Designing a nanobody against a CarD family regulator

The target is a CarD family transcriptional regulator from Spirochaetia, or possibly one domain of it.

Target sequence: MPQTKAKKKSAPKSAPKTAPKPAAVQKVKKESVEETGFAEGDYIVYPMHGVGRVTGIQKQTILGNKTLCYILEIQSNKMKVVIPVNKAKETGIRAIIKKTDVKKVTNLLQKDEVDTEEDWKIRYQNNLNKIKSGSIYSVAEVCRNLYKRARDKELSLMEKRLYESAYNLITSEIAIAKGITQEEAGNLISDILS

Starting nanobody, numbered sequentially along the chain: QVQLQESGGGLVAAGGSLRLSCAASGNISSLYNMGWYRQAPGKERELVASINSEGGTAYADSVKGRFTISRDNAKNTVYLAMASLKPEDTAVYYCAAITINFPGAIIIWAPEDAYWGQGTQVTVSS

In silico complex, binder last:
């Protein structure tokens, strides 16, 4: 009974377009929310992935154990994930920066610093690591350095993608912190960089 | 680019069993999450089961205790063992693969740019 598992190159039209139903929902007590640091409705930052929202807090069976978990929706692509509360901090999930801390980000964007690394591969990896760090300040350094480089040189496709990622990460977080749209945050950041 | 090939669907009587398979190929070095979704006629697509690269699993309530997702990382293949099938399980079952790294998390709703298989029909007769 051997059936050939021939791969077909034709792309399916795909796609689920709608949110799946989440796993079973158990009610979460206020007490559990206070112990975890985040509540349903809170915005958070997931490193590399940007702004998300806690859409639920519920027990899930993870590897045979009932474990209190956040249900997170990532704002940019509507992905939903389940993460144990006790793993969220170690993963680097954090609160949105305070409105009063936005100035620290904008001051960093204005610094007259240049990236002195001449090796393209090392420079790219350093920038990628800064984005992976989850620090808005490290992401802002990437955004600034690539913006300045683009004034004098054409960015590679990979560098353009890093710039776009860094730009979107800081504008989306600043938008939430200031209570403005991401477009308005983008205008703010673009004015500062120019 | 990731390609997914599903197999194992078909017609089965209520109470019966099926085992679905989904093999991933192509640029698979960064596969993080694989999962099964299903869509019945006139209904929205829903999660059935999901498994991350660390072996963490999540299931829809409607299938807990009856379905088991498992993963063979050496073959980049995910399986769905379905037991005690009910007519309500009738649907097209889709495999999804996600290369986005979410350490410690299980993806329960795939992004629009996830990789999808063509789907395999499962029909459970009453």
């Amino acid at each position: 009974m051997p059936q050939t598992k021939a791969k077909k190159k034709s792309a399916p039209k795909s796609a689920p377009k709608t949110a799946p139903k989440p796993a079973a929902v158990q009610k979460v007590k206020k007490e559990s929310v206070e112990e975890t640091g985040f509540a349903e409705g809170d915005y958070i930052v997931y490193p590399m992935h940007g702004v998300g929202r806690v859409t639920g807090i519920q027990k899930q069976t993870i590897l045979g154990n009932k474990t209190l978990c956040y249900i997170l929706e990532i704002q940019s692509n509507k992905m939903k994930v389940v993460i144990p509360v006790n793993k969220a901090k170690e993963t680097g999930i954090r609160a949105i920066i305070k409105k009063t801390d936005v100035k620290k980000v904008t001051n960093l964007l204005q610094k007259d610093e240049v990236d002195t690394e001449e090796d393209w591969k090392i420079r790219y990896q350093n920038n990628l690591n800064k984005i992976k760090s989850g620090s808005i300040y490290s992401v802002a350094e990437v955004c600034r350095n690539l913006y300045k480089r683009a004034r004098d040189k054409e960015l590679s496709l990979m560098e353009k993608r890093l710039y776009e990622s860094a730009y979107n990460l800081i504008t989306s977080e600043i938008a939430i912190a200031k209570g403005i749209t991401q477009e308005e945050a983008g205008n703010l950041i673009s004015d500062i960089l120019s | 680019q990731v390609q997914l090939q599903e197999s194992g669907g078909g017609l089965v009587a209520a109470g019966g069993s099926l085992r679905l398979s989904c093999a991933a190929s192509g640029n698979i070095s960064s596969l993080y999450n694989m999962g099964w979704y299903r869509q019945a006629p006139g209904k929205e697509r829903e999660l059935v089961a999901s498994i991350n690269s660390e072996g963490g699993t999540a299931y829809a309530d409607s299938v807990k205790g009856r379905f088991t997702i498992s993963r063979d990382n050496a073959k980049n293949t995910v399986y769905l063992a379905m037991a005690s099938l009910k007519p309500e399980d009738t649907a097209v079952y889709y495999c999804a693969a996600i290369t986005i790294n979410f350490p410690g998390a299980i993806i329960i709703w795939a992004p629009e740019d996830a990789y999808w298989g063509q789907g395999t029909q499962v029909t459970v007769s009453s």

All structures and binding outcomes described here come from computation, not from measurement.

Changing the binder's isoleucine 106 to tryptophan, in the CDR3 loop, is predicted to diminish binding. Ile106 forms a backbone hydrogen bond with target Val82. Tryptophan keeps it and adds packing against target Ile62 and Val82, but the binder moves and loses contacts with target Val81 and Asn77. The large ring may cost more elsewhere than it gains locally. The starting design remains the template, the best design so far, on which each variant is built.

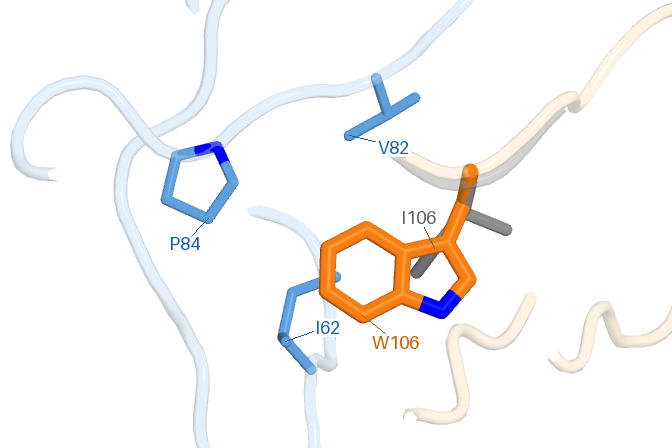
Isoleucine 106 to tryptophan, with the old side chain in gray, the new one in orange, and target Ile62, Val82 and Pro84 in blue. Each close-up shows one of several predicted models, with close polar atoms joined by dashes; the description keeps to bonds found in a majority of the models.

Substituting isoleucine 108 to histidine, also in CDR3, has a strongly negative predicted effect. Ile108 bonds to the backbone of target Lys80 and lies against the strand from Lys80 to Val82. The variant cannot be placed on the target with confidence, so its contacts are unknown, but a polar ring is plausibly a poor replacement for a branched hydrocarbon here.

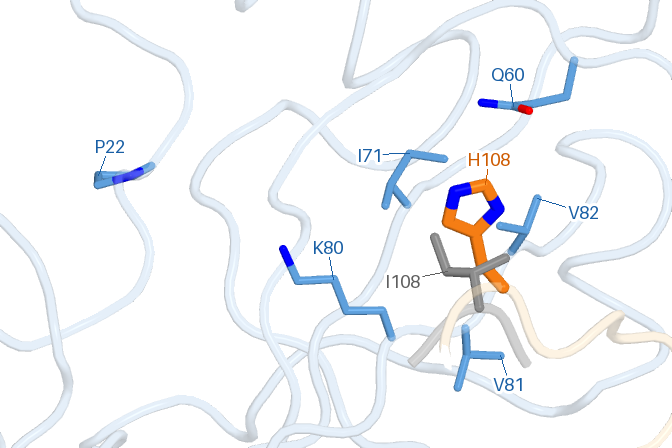
Isoleucine 108 to histidine, with target Ile71, Lys80, Val81 and Val82.

In CDR2, glycine 56 to arginine underperforms in silico. Glycine only grazes target Leu63, whereas arginine rests against it but brings a positive charge near target Lys87. The binder shifts, losing contacts that include the hydrogen bond from its Pro103 backbone to target Tyr46. Repulsion and the disturbance of CDR3 probably outweigh the added packing.

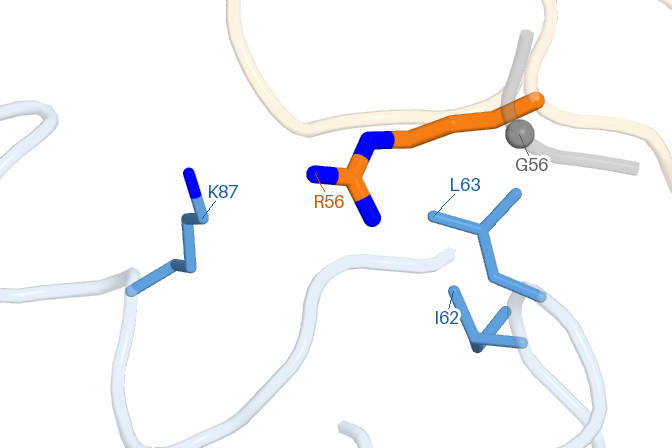
Glycine 56 to arginine, with target Ile62, Leu63 and Lys87.

A CDR3 variant combining phenylalanine 102 to valine with tryptophan 109 to isoleucine is predicted to bind worse. Valine retains phenylalanine's contacts with target Tyr46, His49, Met79 and Val81 but does not reach Ile74. Ile109 holds on to target Lys80 while giving up tryptophan's contacts with target Thr18, Ala19 and Pro20. The binder also moves, and its Ile108 loses the backbone bond to target Lys80. Neither substitution can be blamed alone.

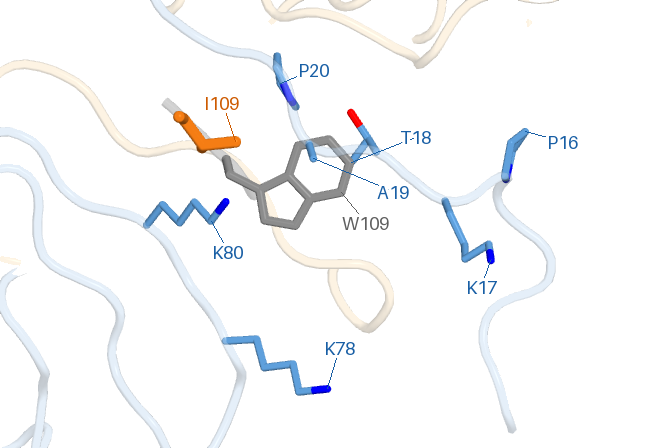
Tryptophan 109 to isoleucine, with target Pro16 through Pro20, Lys78 and Lys80.

Changing isoleucine 107 to phenylalanine leaves predicted binding about the same. This CDR3 residue trades packing on target Met79 and Val81 for packing and a backbone bond at Val82. As the binder repositions, its Ile106 gains contact with target Ile62 and Val82, while its Ile108 lets go of target Lys80. Gains and losses appear to cancel, and the substitution is not kept.

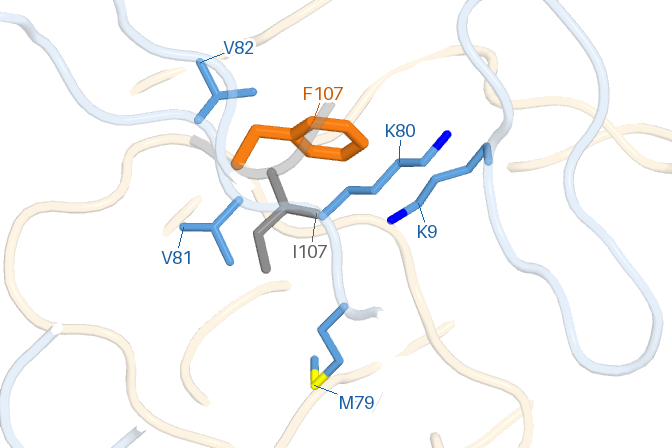
Isoleucine 107 to phenylalanine, with target Met79 through Val82.

With isoleucine 108 to glutamine, the nanobody is predicted to bind far worse. Glutamine preserves the backbone bond to target Lys80 and still touches Val82, but no longer packs against Lys80 or Val81. Binder Ala105 also loses target Val81. Since the overall pose holds, this suggests that the backbone bond is not enough and that nonpolar packing at position 108 matters.

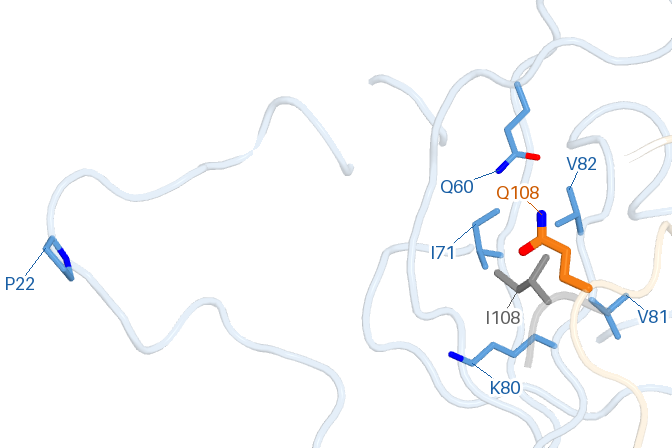
Isoleucine 108 to glutamine, with target Ile71, Lys80, Val81 and Val82.

Pairing glutamate 54 to tyrosine in CDR2 with isoleucine 107 to methionine has a negative predicted effect. Position 54 makes no lasting target contact in either form. Methionine leaves target Met79 and Val81 for Val82, and binder Ile108 loses its hold on target Lys80. Phenylalanine at 107 produces much the same rearrangement without a penalty, so the contacts do not explain the difference.

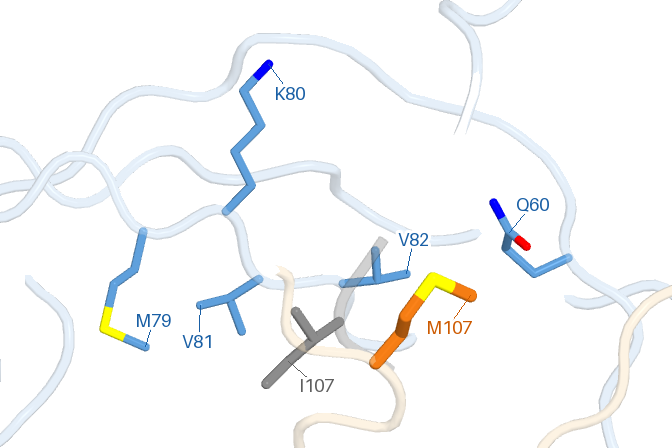
Isoleucine 107 to methionine, with target Gln60 and Met79 through Val82.

Tryptophan 109 to aspartate performs on a par with the template in silico. Aspartate keeps the backbone bond and packing with target Lys80 but drops the contacts with target Thr18, Ala19 and Pro20, and binder Pro111 parts from target Asn77. The ring's contacts with the target's N-terminal stretch therefore seem to contribute little. The template keeps tryptophan.

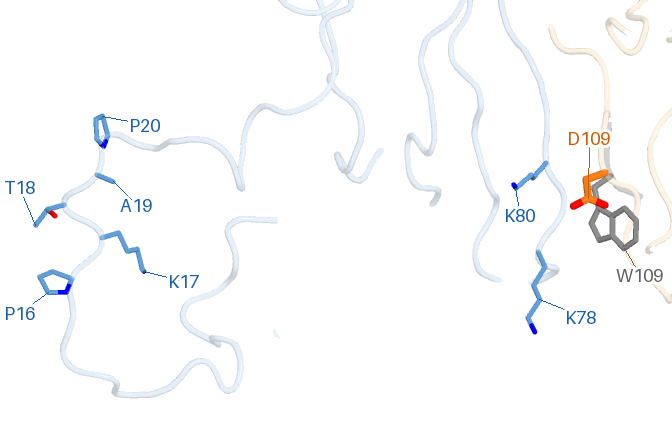
Tryptophan 109 to aspartate, with target Pro16 through Pro20, Lys78 and Lys80.

Changing phenylalanine 102 to leucine is predicted to boost binding. Leucine stays against target Tyr46, His49 and Met79, though not Ile74 or Val81. In the adjusted pose, binder Pro103 loses its hydrogen bond to target Tyr46, while binder Glu112 gains a backbone bond with target Asn77. A somewhat smaller hydrophobic side chain may let CDR3 settle more favorably along the target. This variant becomes the template.

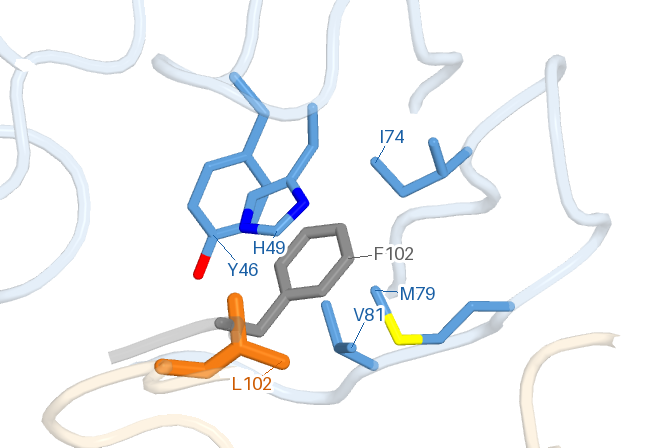
Phenylalanine 102 to leucine, with target Tyr46, His49, Ile74, Met79 and Val81.

Together, proline 103 to threonine and isoleucine 106 to leucine are predicted to diminish binding sharply. In the template, Pro103 only brushes target Ile83 and Thr91, and Ile106 bonds to the backbone of target Val82. No reliable pose emerges for the variant. Proline restricts the backbone and isoleucine favors an extended chain, so either substitution could unsettle the shape of CDR3.

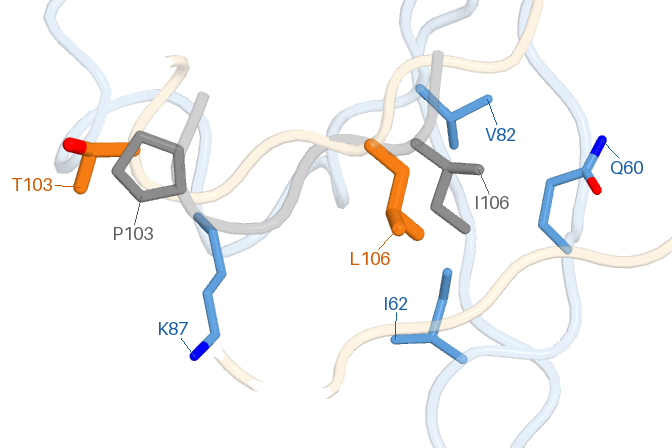
Proline 103 to threonine and isoleucine 106 to leucine, with target Gln60, Ile62, Val82 and Lys87.

A variant carrying serine 30 to arginine in CDR1 and glycine 56 to asparagine in CDR2 outperforms the template in silico. Position 30 has no consistent target contact before or after. Asn56 packs against target Leu63, which glycine hardly reaches, and binder Leu102 picks up target Val81. Asparagine may supply the packing that arginine offers at 56 without its charge, although a contribution from Arg30 cannot be excluded. Both substitutions join Leu102 in the template.

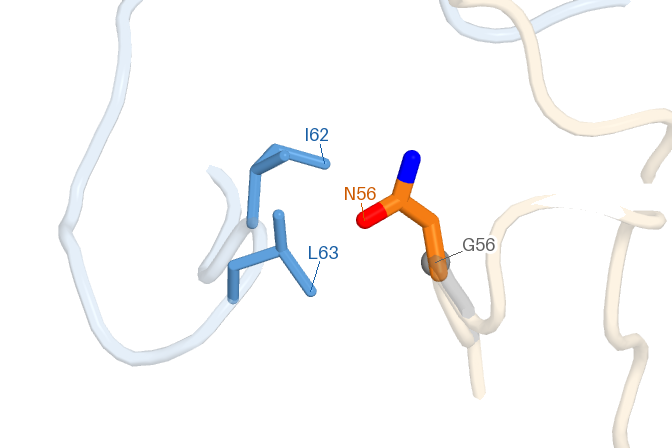
Glycine 56 to asparagine, with target Ile62 and Leu63.

For glycine 104 to leucine, in CDR3, the predicted effect is negative. Glycine makes only glancing contact with target Ile83, Pro84 and Lys87. Leucine reaches target Glu90 and Thr91, and the binder shifts, bringing its Ile100 against target His49. These added contacts do not account for the result. The loop may need glycine's small size or backbone freedom.

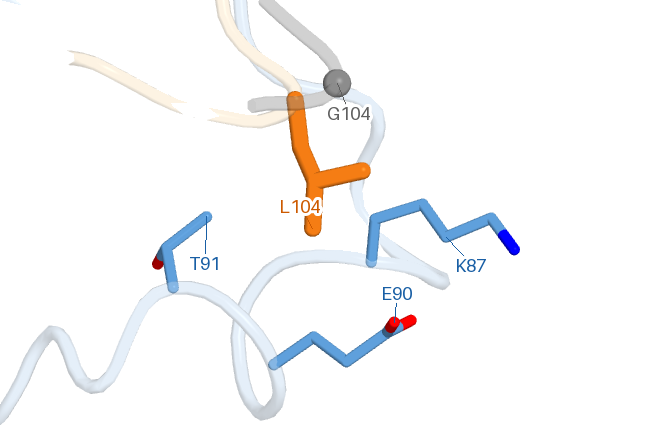
Glycine 104 to leucine, with target Lys87, Glu90 and Thr91.

Combining proline 103 to leucine with isoleucine 108 to tyrosine gives a variant predicted to bind much worse. The template's Pro103 lightly touches target Lys87 and Thr91, while its Ile108 sits against target Lys80 and Val82. The variant's placement is too uncertain to assign contacts. A loosened loop, an oversized ring at 108, or both could be responsible.

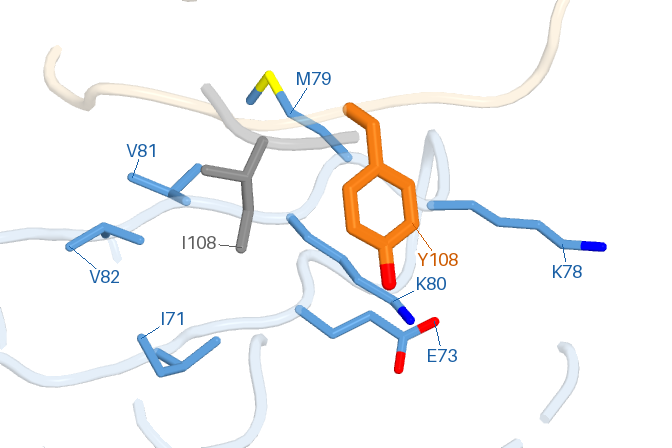
Isoleucine 108 to tyrosine, with the variant laid onto the template's pose beside target Ile71, Glu73 and Lys78 through Val82.

Returning asparagine 56 to glycine while changing isoleucine 108 to phenylalanine underperforms by a wide margin in silico. The pair removes the side chain resting on target Leu63 and replaces the one on target Lys80 and Val82, and no dependable pose results. The outcome fits the sensitivity already seen at 108, but the loss of Asn56 may contribute too.

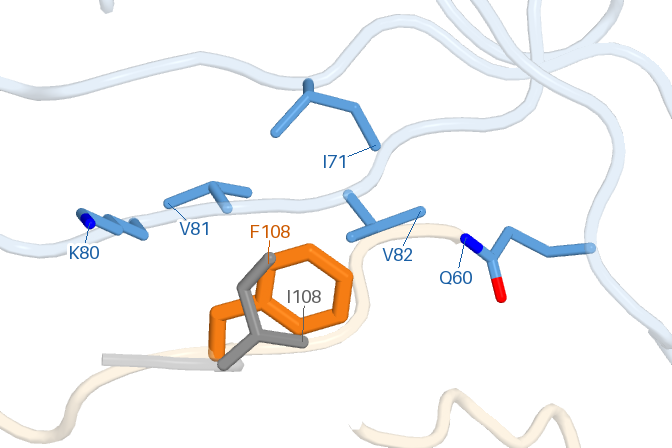
Isoleucine 108 to phenylalanine, with target Gln60, Ile71 and Lys80 through Val82.

Substituting isoleucine 106 to histidine is predicted to diminish binding greatly. The backbone bond to target Val82 survives and the pose shifts, so the contacts offer little explanation. Tryptophan, leucine and histidine all lack isoleucine's branch at the beta carbon, next to the backbone, and that branch may help hold this segment in a strand-like shape.

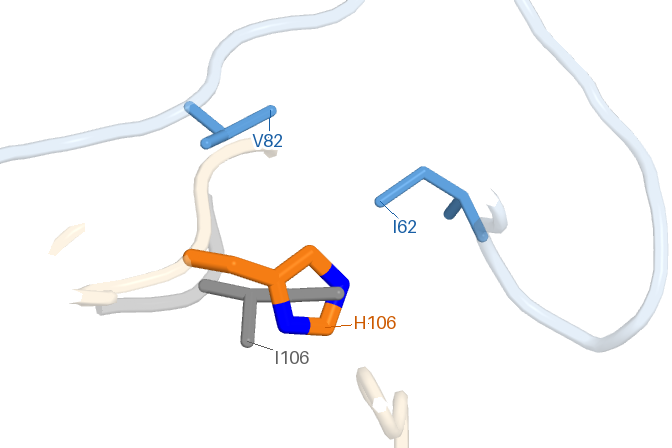
Isoleucine 106 to histidine, with the template binder laid onto the new pose beside target Ile62 and Val82.

The predicted effect of asparagine 56 to glutamine together with isoleucine 108 to valine is strongly negative. Gln56 keeps target Leu63 and adds Ile62. Val108 keeps the backbone bond to target Lys80 and the packing on Lys80 and Val82, and adds Val81 as the binder moves. These contacts do not explain the drop. Valine may fill the space less well, or the longer glutamine may displace the binder.

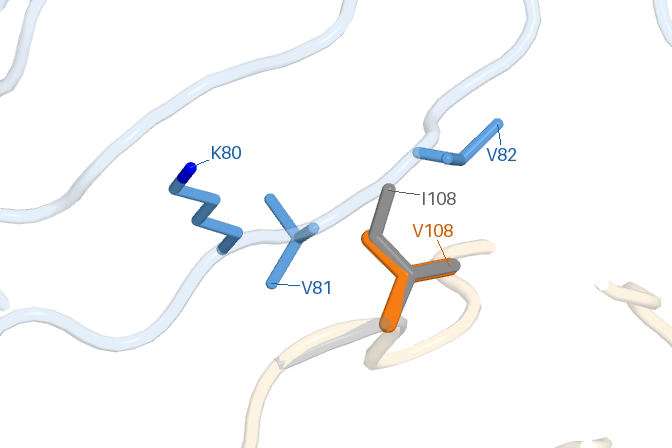
Isoleucine 108 to valine, with the template binder laid onto the new pose beside target Lys80, Val81 and Val82.

With tryptophan 109 to aspartate and alanine 110 to isoleucine, both in CDR3, the nanobody is predicted to bind far worse. Position 109 keeps its interactions with target Lys80. Ala110 just touches target Met79, whereas Ile110 finds no steady partner. In the shifted pose, binder Pro111 and Glu112 lose their respective packing and backbone bond with target Asn77, and target Val81 meets binder Ala105 and Ile107 in place of Leu102. Aspartate alone is roughly neutral on the starting design, which points toward Ile110, although the template has changed since then.

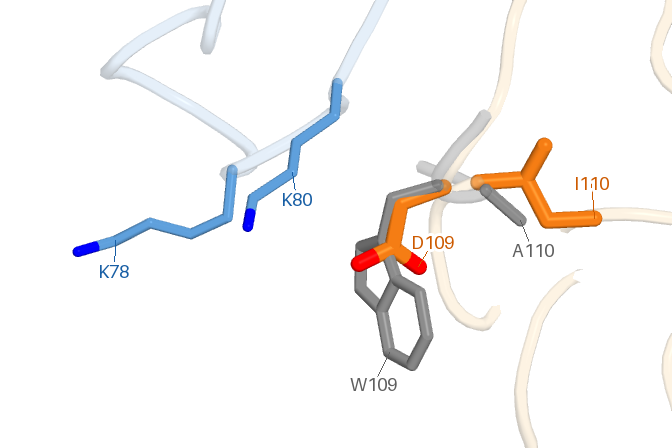
Tryptophan 109 to aspartate and alanine 110 to isoleucine, with target Lys78 and Lys80.

The best design overall carries serine 30 to arginine, glycine 56 to asparagine and phenylalanine 102 to leucine. It is predicted to bind far better than the starting nanobody, and its interface is modelled with confidence.

Final sequence: QVQLQESGGGLVAAGGSLRLSCAASGNISRLYNMGWYRQAPGKERELVASINSEGNTAYADSVKGRFTISRDNAKNTVYLAMASLKPEDTAVYYCAAITINLPGAIIIWAPEDAYWGQGTQVTVSS

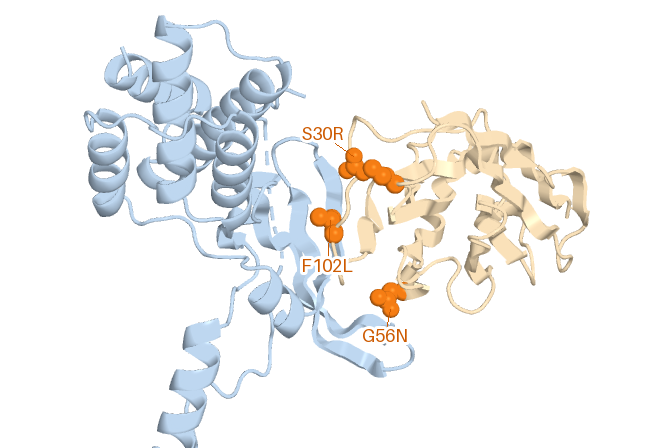
The whole final complex, with the target in pale blue, the binder in pale orange and the side chains that differ from the start as orange spheres.

For this target, the predictions favor a CDR3 that runs alongside the strand containing target Met79 through Val82. Backbone hydrogen bonds link binder Ile106 to target Val82, binder Ile108 and Trp109 to target Lys80, and binder Glu112 to target Asn77 in the adjoining loop. Binder Ile100, Ile107 and Pro111 surround target Met79 with nonpolar side chains, and binder Ala105 rests on target Ile83.

Among the binder side chains tried, the predictions favor isoleucine at both 106 and 108, and a medium-sized hydrophobic leucine at 102 against target Tyr46, His49, Met79 and Val81. They also favor neutral asparagine at 56 beside target Leu63, though its benefit is seen only together with Arg30. Positions 107 and 109 appear more tolerant, accepting phenylalanine and aspartate respectively as single substitutions.

The predictions argue against polar side chains at binder position 108, aromatic rings at 106, bulk at 104 and a positive charge at 56 near target Lys87. Replacing Pro103, enlarging Ala110 or changing the size of the hydrophobic residue at 108 also looks unfavorable, on the weaker evidence of paired substitutions. Preserving the fit of CDR3 along the target strand seems to matter more for predicted binding than adding contacts.